# Fitting a helical minibinder to a YdhG-like domain

This site on a YdhG-like domain-containing protein from the Terrabacteria group poses a mixed chemical problem. Its strands display aromatic rings beside small polar groups, while the neighboring loops carry many arginines. A binder has to cover the rings and also compensate the polar groups for any water it displaces.

Target sequence: MTKPTTIEAYLDTLSPERRTAIEAIGEVIRSVATDTTESISYDMPAFRTSDGRFVASYGAFKRHDSLFPASAAVIAALGDDVLPYVAGRGTFQFPADQPRPLALIRRIVQARVAELAAEPPRTSRRSNRSAAGRG

Starting binder, 81 residues with three helices: MEEEKEEIFRRILRAFDSEAREYAEEAKNADEDERKEKKAEFIMFFEGTRSFIRRYFGEEYAEEFERRFERAYRELMGLSQ

Predicted starting complex, target first:
Amino acid sequence: MTKPTTIEAYLDTLSPERRTAIEAIGEVIRSVATDTTESISYDMPAFRTSDGRFVASYGAFKRHDSLFPASAAVIAALGDDVLPYVAGRGTFQFPADQPRPLALIRRIVQARVAELAAEPPRTSRRSNRSAAGRG
Amino acid sequence: MEEEKEEIFRRILRAFDSEAREYAEEAKNADEDERKEKKAEFIMFFEGTRSFIRRYFGEEYAEEFERRFERAYRELMGLSQ
């Protein structure tokens, strides 16, 4: 099997139960982060703003689904409600054998969008920048 | 103050290198599923660091950081060409 290059291909790699949960998470993110594009980045679904800022990524793992990033700002905004799900080096993990807390996930994504809105916009980026490369 | 900016950039690179080494050690002992997630976490850390560099140091520094990532860490993370 090759690595997925589309969201649908990624979803096709999942069991029906895991697919349903991941689709629900993705729909929540999509409904909150409205001015974004979703694509596969590094083998996982990811959302970016039109100016290229990373918003969120998510995916299924053996025993949990994960949502990235669990930034300091988002954790501070939601406090004790999210602490049980914080894991790793900045990940929210939701056990695969339990209902996913979609209302909380919505709050997480809302906090992430607010975090990005509070930062200055990045300087305009041209599509041809990858041709620069000599250091 | 380009000399001071360059020195601060080098400190950021060293901090990133330290985190990359910790990731690599954790990944060696992880099973396949754990390694996949640790890879995603490290990529998110790279994305955040690049964004910070771009915002506060400019595009040229962000491109240099990205070249360093491609050269030094892609193979370590199991990312194939």

All structures and binding outcomes here are computational estimates, and none has been measured. Each round mutates the current lead, meaning the best binder so far.

## Round 1: Glu37 to Tyr, Glu41 to Ser, Arg67 to Ala

Predicted affinity decreases with these mutations. On helix 2, Glu37 hydrogen-bonds to target His64, Ser66 and Gln93. Tyrosine covers more surface but bonds to target Thr91 and Gln93 instead. Nearby, Ser41 loses the glutamate's hydrogen bond to target Thr91 and most of its contact with Phe68. Position 67, on helix 3, lies outside the interface. Either helix 2 change could be responsible, and the starting design remains the lead.

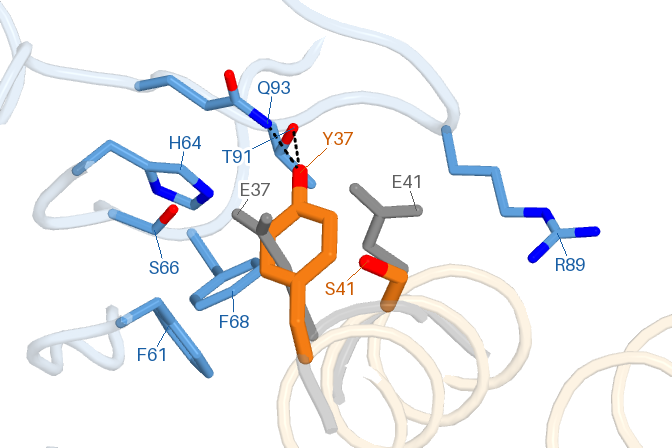
Glu37 to Tyr and Glu41 to Ser, old side chains in gray and new in orange, with target residues including Phe61, His64, Phe68, Thr91 and Gln93 in blue. Throughout, dashed lines are the polar contacts of just the one model drawn; the text follows the consensus of the predictions, so the two can differ.

## Round 2: Glu26 to Leu

Predicted affinity is essentially unchanged, and the lead stays. Leucine gives up a salt bridge from helix 1 to target Arg89, while the binder shifts and its Glu41 settles against that arginine. Binder Glu19 and Glu22 also pair with it, which may make this bridge dispensable.

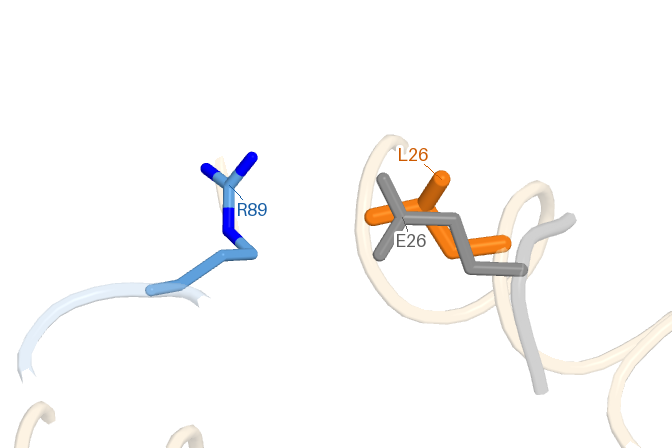
Glu26 to Leu beside target Arg89.

## Round 3: Glu59 to Tyr

The calculation has no clear preference, so the tyrosine is not adopted. This helix 3 position trades a salt bridge with target Arg125 for contact with Arg122. In the shifted pose, binder Arg54 pairs with target Glu119, but binder Glu41 leaves target Phe68. Gains and losses plausibly cancel.

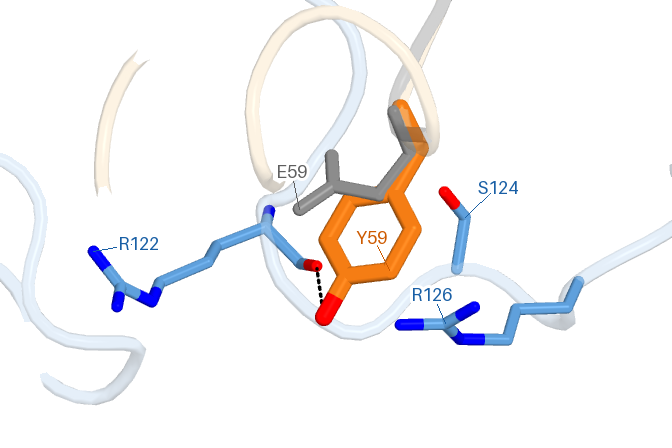
Glu59 to Tyr near target Arg122, Ser124 and Arg126, with the old binder superimposed on the new pose.

## Round 4: Glu22 to Asn

This variant is predicted to bind about as tightly as the current lead, which is retained. The shorter, neutral asparagine on helix 1 only grazes target Arg89, where glutamate forms a salt bridge. Again, an individual bridge to this arginine appears expendable.

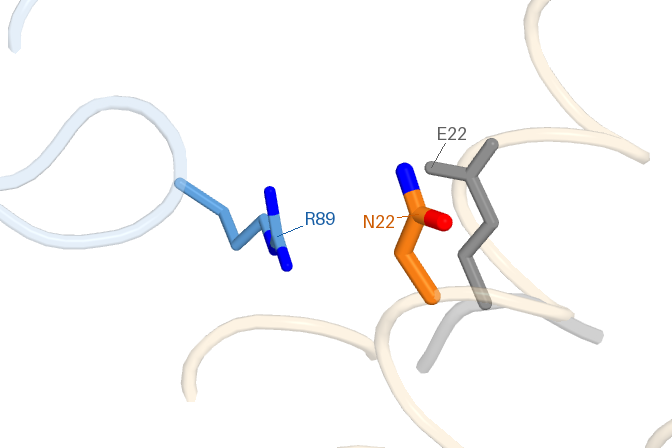
Glu22 to Asn beside target Arg89.

## Round 5: Glu64 to Arg

The charge reversal leaves predicted affinity about level and is not kept. Neither side chain makes lasting contact with the target from this point on helix 3, which probably explains the indifference.

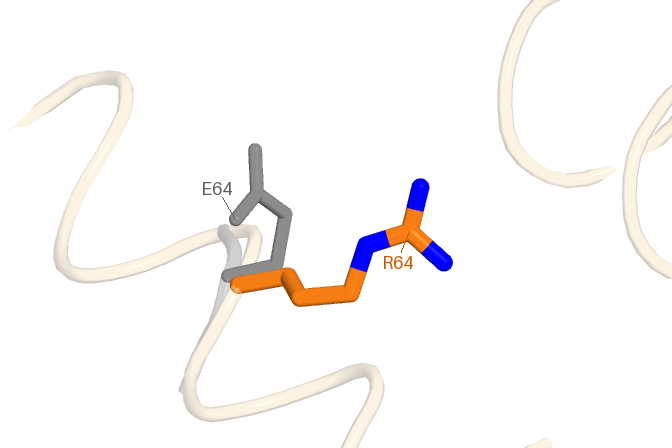
Glu64 to Arg, with the old binder superimposed on the new pose and no target residue near enough to draw.

## Round 6: Glu37 to Arg, Met44 to Asn, Phe46 to Glu

These helix 2 mutations are strongly disfavored by the calculation and are dropped. The variant cannot be placed reliably, so we can reason only from the old contacts. Arginine reverses the charge facing target His64, Ser66 and Gln93, and asparagine removes nonpolar cover from target Phe54 and Phe68. Binder Phe46 has no regular target partner, but a charge there might disturb the binder's fold.

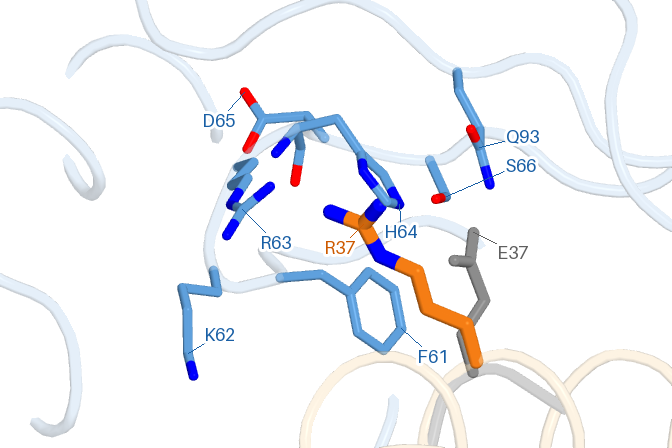
Glu37 to Arg, overlaid on the earlier pose, near target Phe61, His64, Ser66 and Gln93.

## Round 7: Glu37 to Leu

With leucine, the binder is predicted to bind more weakly, so glutamate stays. Leucine still touches target Phe61, but its side chain cannot hydrogen-bond to His64, Ser66 or Gln93, and the pose moves. This isolated change suggests that nonpolar contact alone is insufficient here.

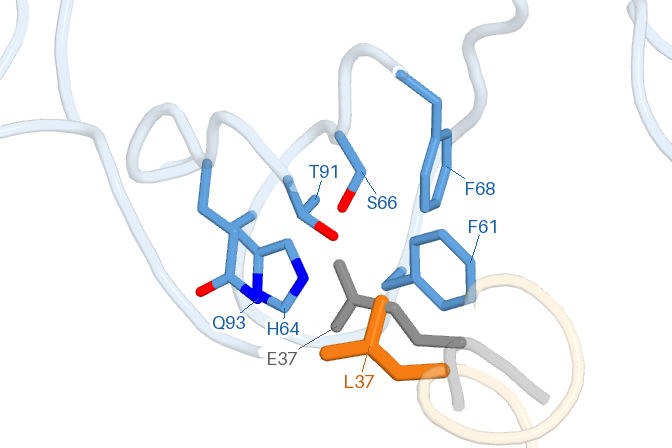
Glu37 to Leu among target Phe61, His64, Ser66 and Gln93.

## Round 8: Phe45 to Val, Tyr56 to His, Phe57 to Leu

Predicted affinity increases, and this variant becomes the current lead. None of the original helix 2 aromatics engages the target steadily. Val45 now brushes target Arg89, His56 brushes target Arg122, and Leu57 stays out of contact.

The benefit may be indirect, with smaller side chains letting the binder sit differently. Its Glu37 now reaches target Phe68, and its Glu41 meets target Arg89 and hydrogen-bonds to the Gly90 backbone. Binder Arg50 and Arg54 also move away from target Arg48 and Arg122, perhaps easing repulsion. No single mutation can be credited.

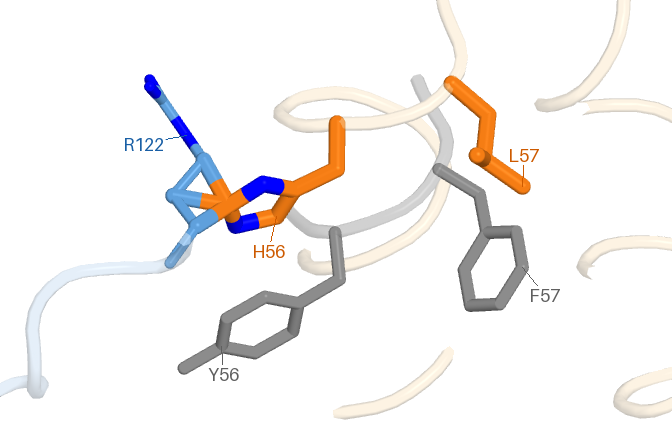
Tyr56 to His and Phe57 to Leu, with target Arg122.

## Round 9: Asp33 to Trp, Val45 to Ser, Glu70 to Ile

Predicted affinity decreases sharply, and the lead is unchanged. On helix 2, Trp33 still lies against target Phe61 and Lys62 but lacks the aspartate's hydrogen bond to the Lys62 backbone. Ser45 and, on helix 3, Ile70 lose faint contacts with target Arg89 and Tyr42, respectively. The shifted binder also loses the bridge from its Glu19 to target Arg89, so several losses may add up.

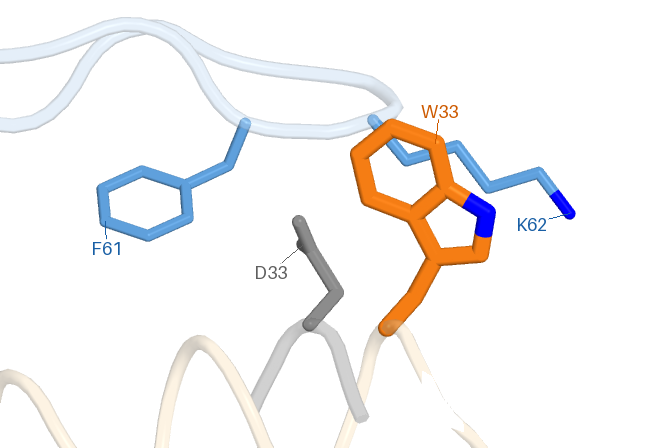
Asp33 to Trp beside target Phe61 and Lys62.

## Round 10: Asp33 to Glu

This mutation is disfavored by the calculation and is set aside. Glutamate preserves both the charge and the hydrogen bond to the backbone of target Lys62, yet no longer rests against Phe61. Side-chain length therefore seems to matter, even by one methylene group.

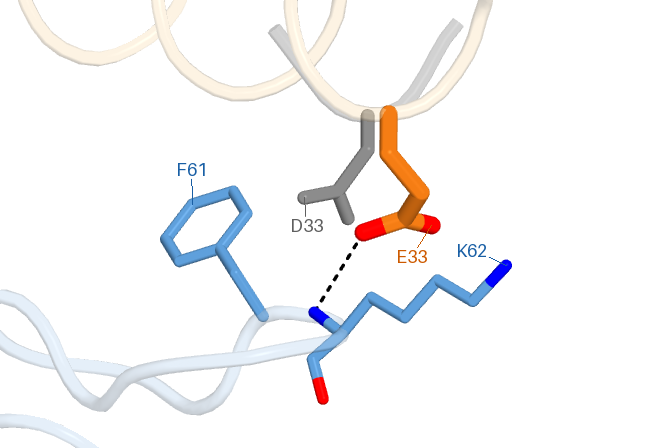
Asp33 to Glu beside target Phe61 and Lys62.

## Round 11: Glu37 to Asp, Glu47 to Val

The variant is predicted to bind more weakly and is not kept. Asp37 retains the hydrogen bond to target His64 but loses those to Ser66 and Gln93, while binder Asp33 loses its bond to the target backbone. On helix 2, Val47 touches target Phe54 as glutamate does. Insufficient reach at position 37 is the likelier cause, though it is not isolated.

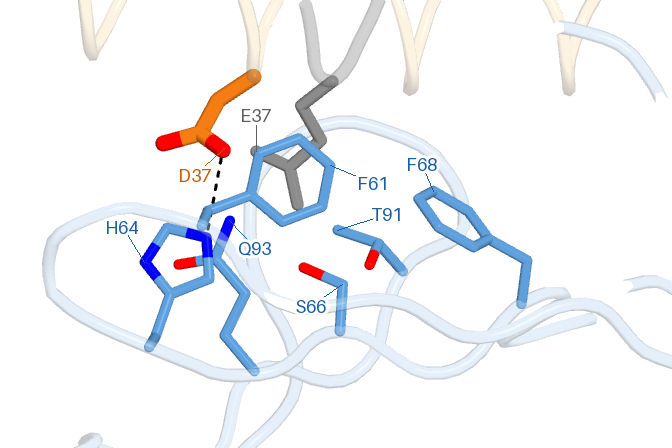
Glu37 to Asp among target Phe61, His64, Ser66 and Gln93.

## Round 12: Glu26 to Leu, Glu37 to Asn, Arg50 to Asn

Together these decrease predicted affinity, so the lead holds. Like aspartate, Asn37 keeps only target Phe61 and His64 as partners. Leu26 forfeits the bridge to target Arg89, and Asn50, on helix 2, loses a glancing contact with target Tyr42. Binder Glu41 also loses its hydrogen bonds to target Gly90 and Thr91. The pattern again suggests that position 37 needs length.

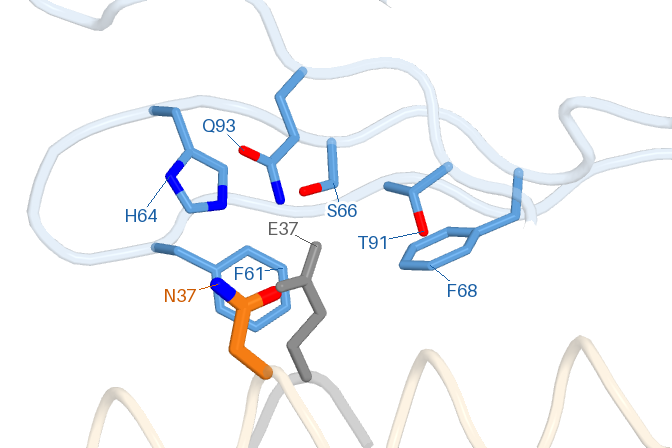
Glu37 to Asn among target Phe61, His64, Ser66 and Gln93.

## Round 13: Ile43 to Val

The valine variant is predicted to bind more tightly and takes over as the current lead. Although one carbon smaller, this helix 2 residue keeps its contact with target Tyr42 and adds Phe54. Binder Met44 now reaches target Ala56, and binder Arg55 hydrogen-bonds to the backbone of target Pro120. Trimming the side chain may let the helix fit more closely against the aromatic surface.

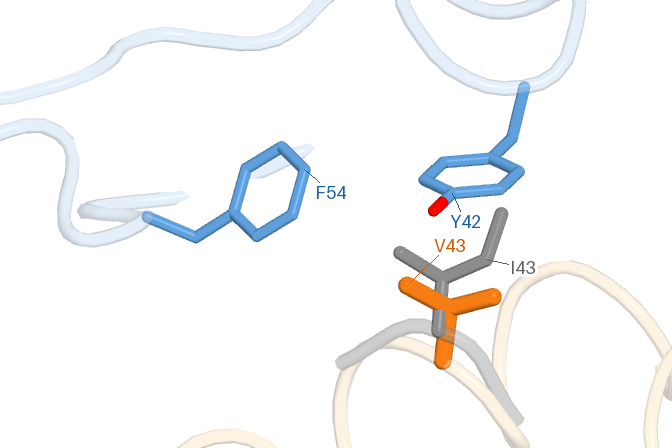
Ile43 to Val with target Tyr42 and Phe54.

## Round 14: Lys5 to Glu, Glu37 to Tyr, Glu63 to Asp

The calculation disfavors this set, and it is discarded. Tyr37 again hydrogen-bonds to target Thr91 and Gln93, giving up the bonds to His64 and Ser66. As the pose changes, binder Asp33 loses its hold on target Phe61 and the Lys62 backbone. A new salt bridge from Glu5, on helix 1, to target Arg126 apparently fails to compensate. Position 63, on helix 3, remains clear of the target.

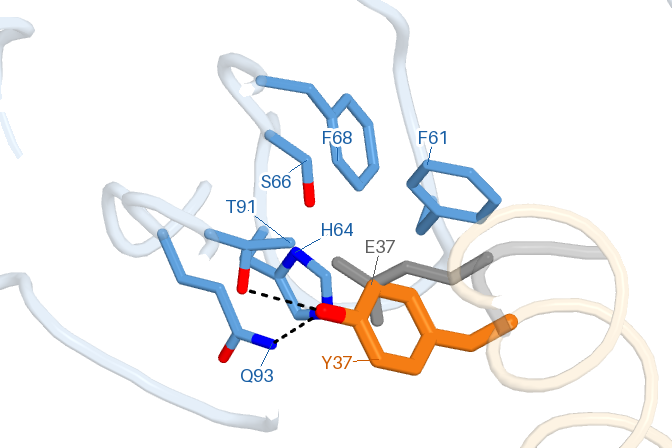
Glu37 to Tyr among target Phe61, His64, Thr91 and Gln93.

## Round 15: Asp33 to Asn, Glu37 to Lys, Met44 to Glu

Predicted affinity decreases steeply, leaving the lead in place. No dependable bound structure emerges. In the lead, Met44 lies against target Phe54, Ala56, Ser57, Phe68 and Pro69, a largely nonpolar patch where burying a carboxylate is probably costly. The other mutations remove the acids facing target Lys62 and His64, so the penalty may be shared.

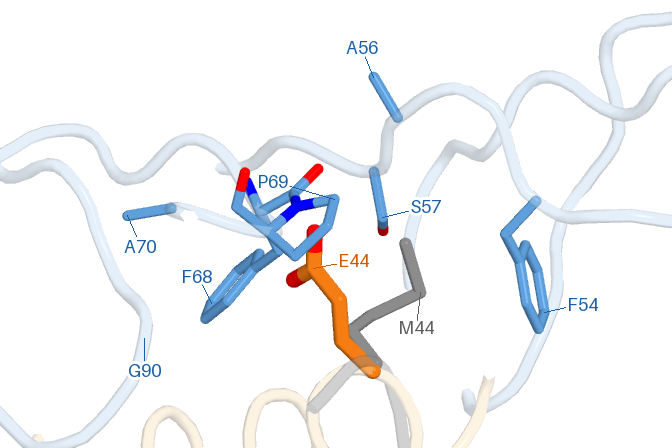
Met44 to Glu, overlaid on the earlier pose, near target Phe54, Ala56, Ser57, Phe68 and Pro69.

## Round 16: Glu26 to Ala, Glu37 to Tyr, Met44 to Gly

This combination is favored by the calculation and becomes the current lead. Tyr37 lies against target Phe61, His64 and Gln93 and hydrogen-bonds to Thr91 and Gln93. Ala26 surrenders the bridge to target Arg89, and Gly44 only skims target Phe68, Pro69 and Gly90. In the new pose, binder Lys39 pairs with target Asp43.

Both earlier Tyr37 variants retain Met44. Removing that side chain may let helix 2 settle in a way that suits the ring, but the contacts alone do not explain the gain, and no mutation is isolated.

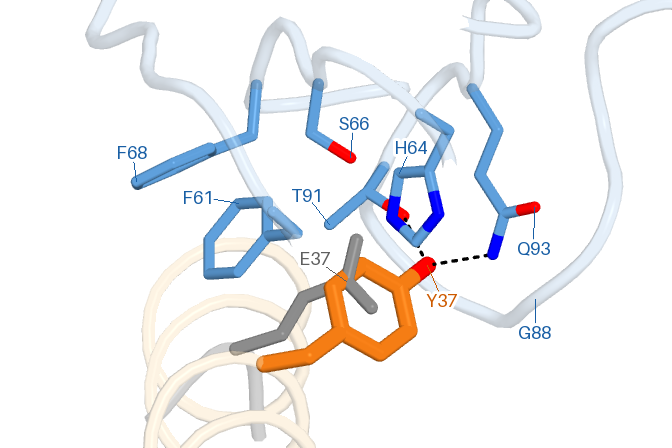
Glu37 to Tyr with target Phe61, His64, Phe68, Thr91 and Gln93.

## Round 17: Glu19 to Tyr, Ser51 to Tyr, Phe69 to Ile

The binder is now predicted to bind far more weakly, and none of these mutations is kept. Its placement is too uncertain to assign contacts. In the lead, Glu19 on helix 1 pairs with target Arg89, Ser51 on helix 2 hydrogen-bonds to target Arg112 and Glu119, and Phe69 on helix 3 meets target Tyr42. Lost charge, crowding and lost aromatic contact are all plausible causes.

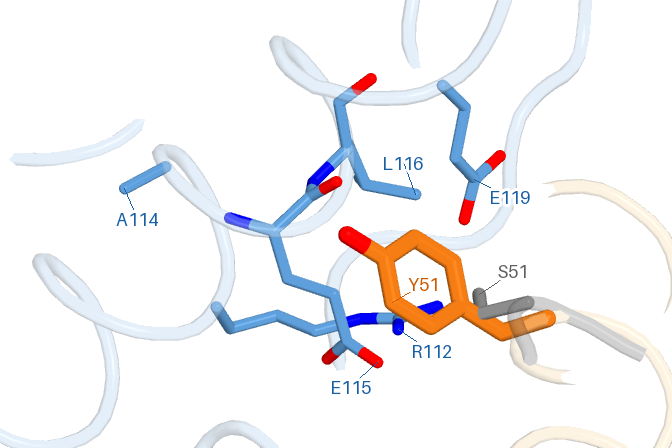
Ser51 to Tyr, overlaid on the earlier pose, near target Arg112, Glu115, Leu116 and Glu119.

## Round 18: Glu59 to Tyr, Tyr73 to Ala

Predicted affinity increases, and both helix 3 mutations enter the current lead. Where Glu59 only grazes target Arg122, tyrosine lies along Pro121 and Arg122 and hydrogen-bonds to the latter's backbone. Ala73 relinquishes most of the contact with target Tyr42, while binder Val43 regains contact with target Phe54. Unlike in round 3, Glu59 has no salt bridge to lose, which may explain the different result, although Ala73 could also contribute.

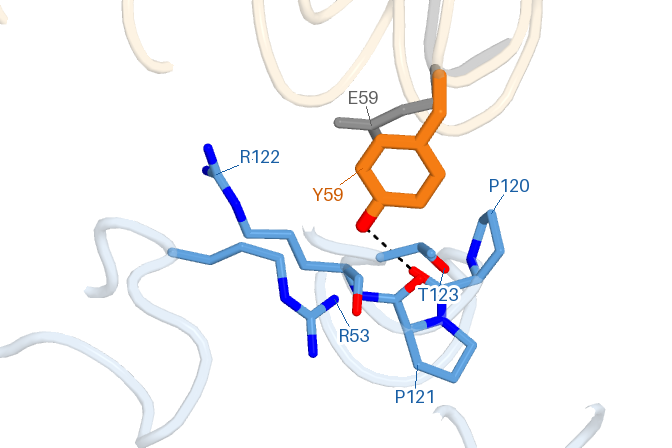
Glu59 to Tyr near target Arg53, Pro120, Pro121, Arg122 and Thr123.

## Round 19: Glu63 to Asp

Predicted affinity hardly moves, so the lead keeps glutamate. Aspartate forms a new salt bridge from helix 3 to target Arg122, but binder Tyr37 and Val43 lose close contact with target Thr91 and Phe54, respectively. These changes may offset each other.

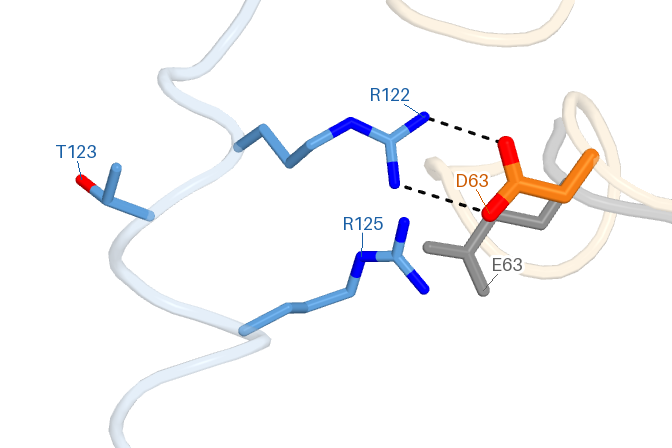
Glu63 to Asp near target Arg122, Thr123 and Arg125.

## The final design

The best design is the lead from round 18, which has a confidently modelled interface and is predicted to bind far more tightly than the start. Its new residues are Ala26, Tyr37, Val43, Gly44, Val45, His56, Leu57, Tyr59 and Ala73.

Final sequence: MEEEKEEIFRRILRAFDSEAREYAEAAKNADEDERKYKKAEFVGVFEGTRSFIRRHLGYEYAEEFERRFERAARELMGLSQ

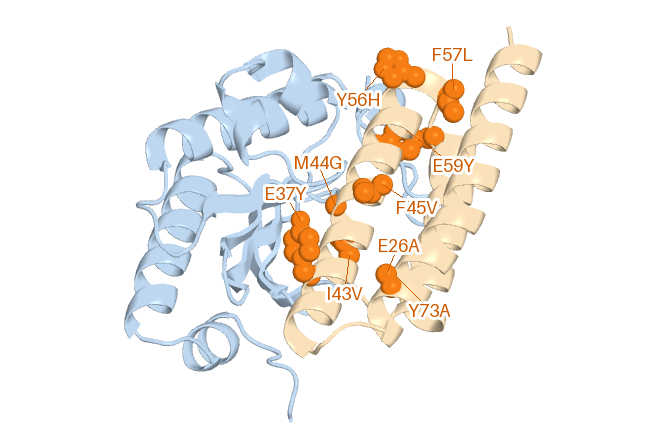
The whole final complex, with the target in pale blue, the binder in pale orange and side chains that differ from the start as orange spheres.

## What this target wants from a binder

The predictions favor an interface carried mainly by helix 2. At position 33 they prefer aspartate, which both touches target Phe61 and bonds to the Lys62 backbone. At 37 they favor a hydrogen-bonding side chain long enough to reach target Gln93: glutamate alongside Met44, or tyrosine in a binder that also has Gly44 and Ala26. Small nonpolar residues, Ala40 and Val43, suit the target's aromatic surface of Tyr42, Phe54 and Phe68.

Around this center, the favored design places Glu19 against target Arg89, Ser51 between target Arg112 and Glu119, Tyr59 along target Pro121 and Arg122, and Phe69 against target Tyr42. Support for this acid, small hydroxyl and pair of aromatics comes from combined mutations, so their individual worth is less certain.

The calculations argue against larger residues at 33, and against short or purely nonpolar ones at 37. They strongly disfavor the variants that combine a positive charge at 37 with a polar or acidic residue at 44. They also give little reason to chase an extra salt bridge at the rim, favoring instead a close fit and well-placed hydrogen bonds along helix 2.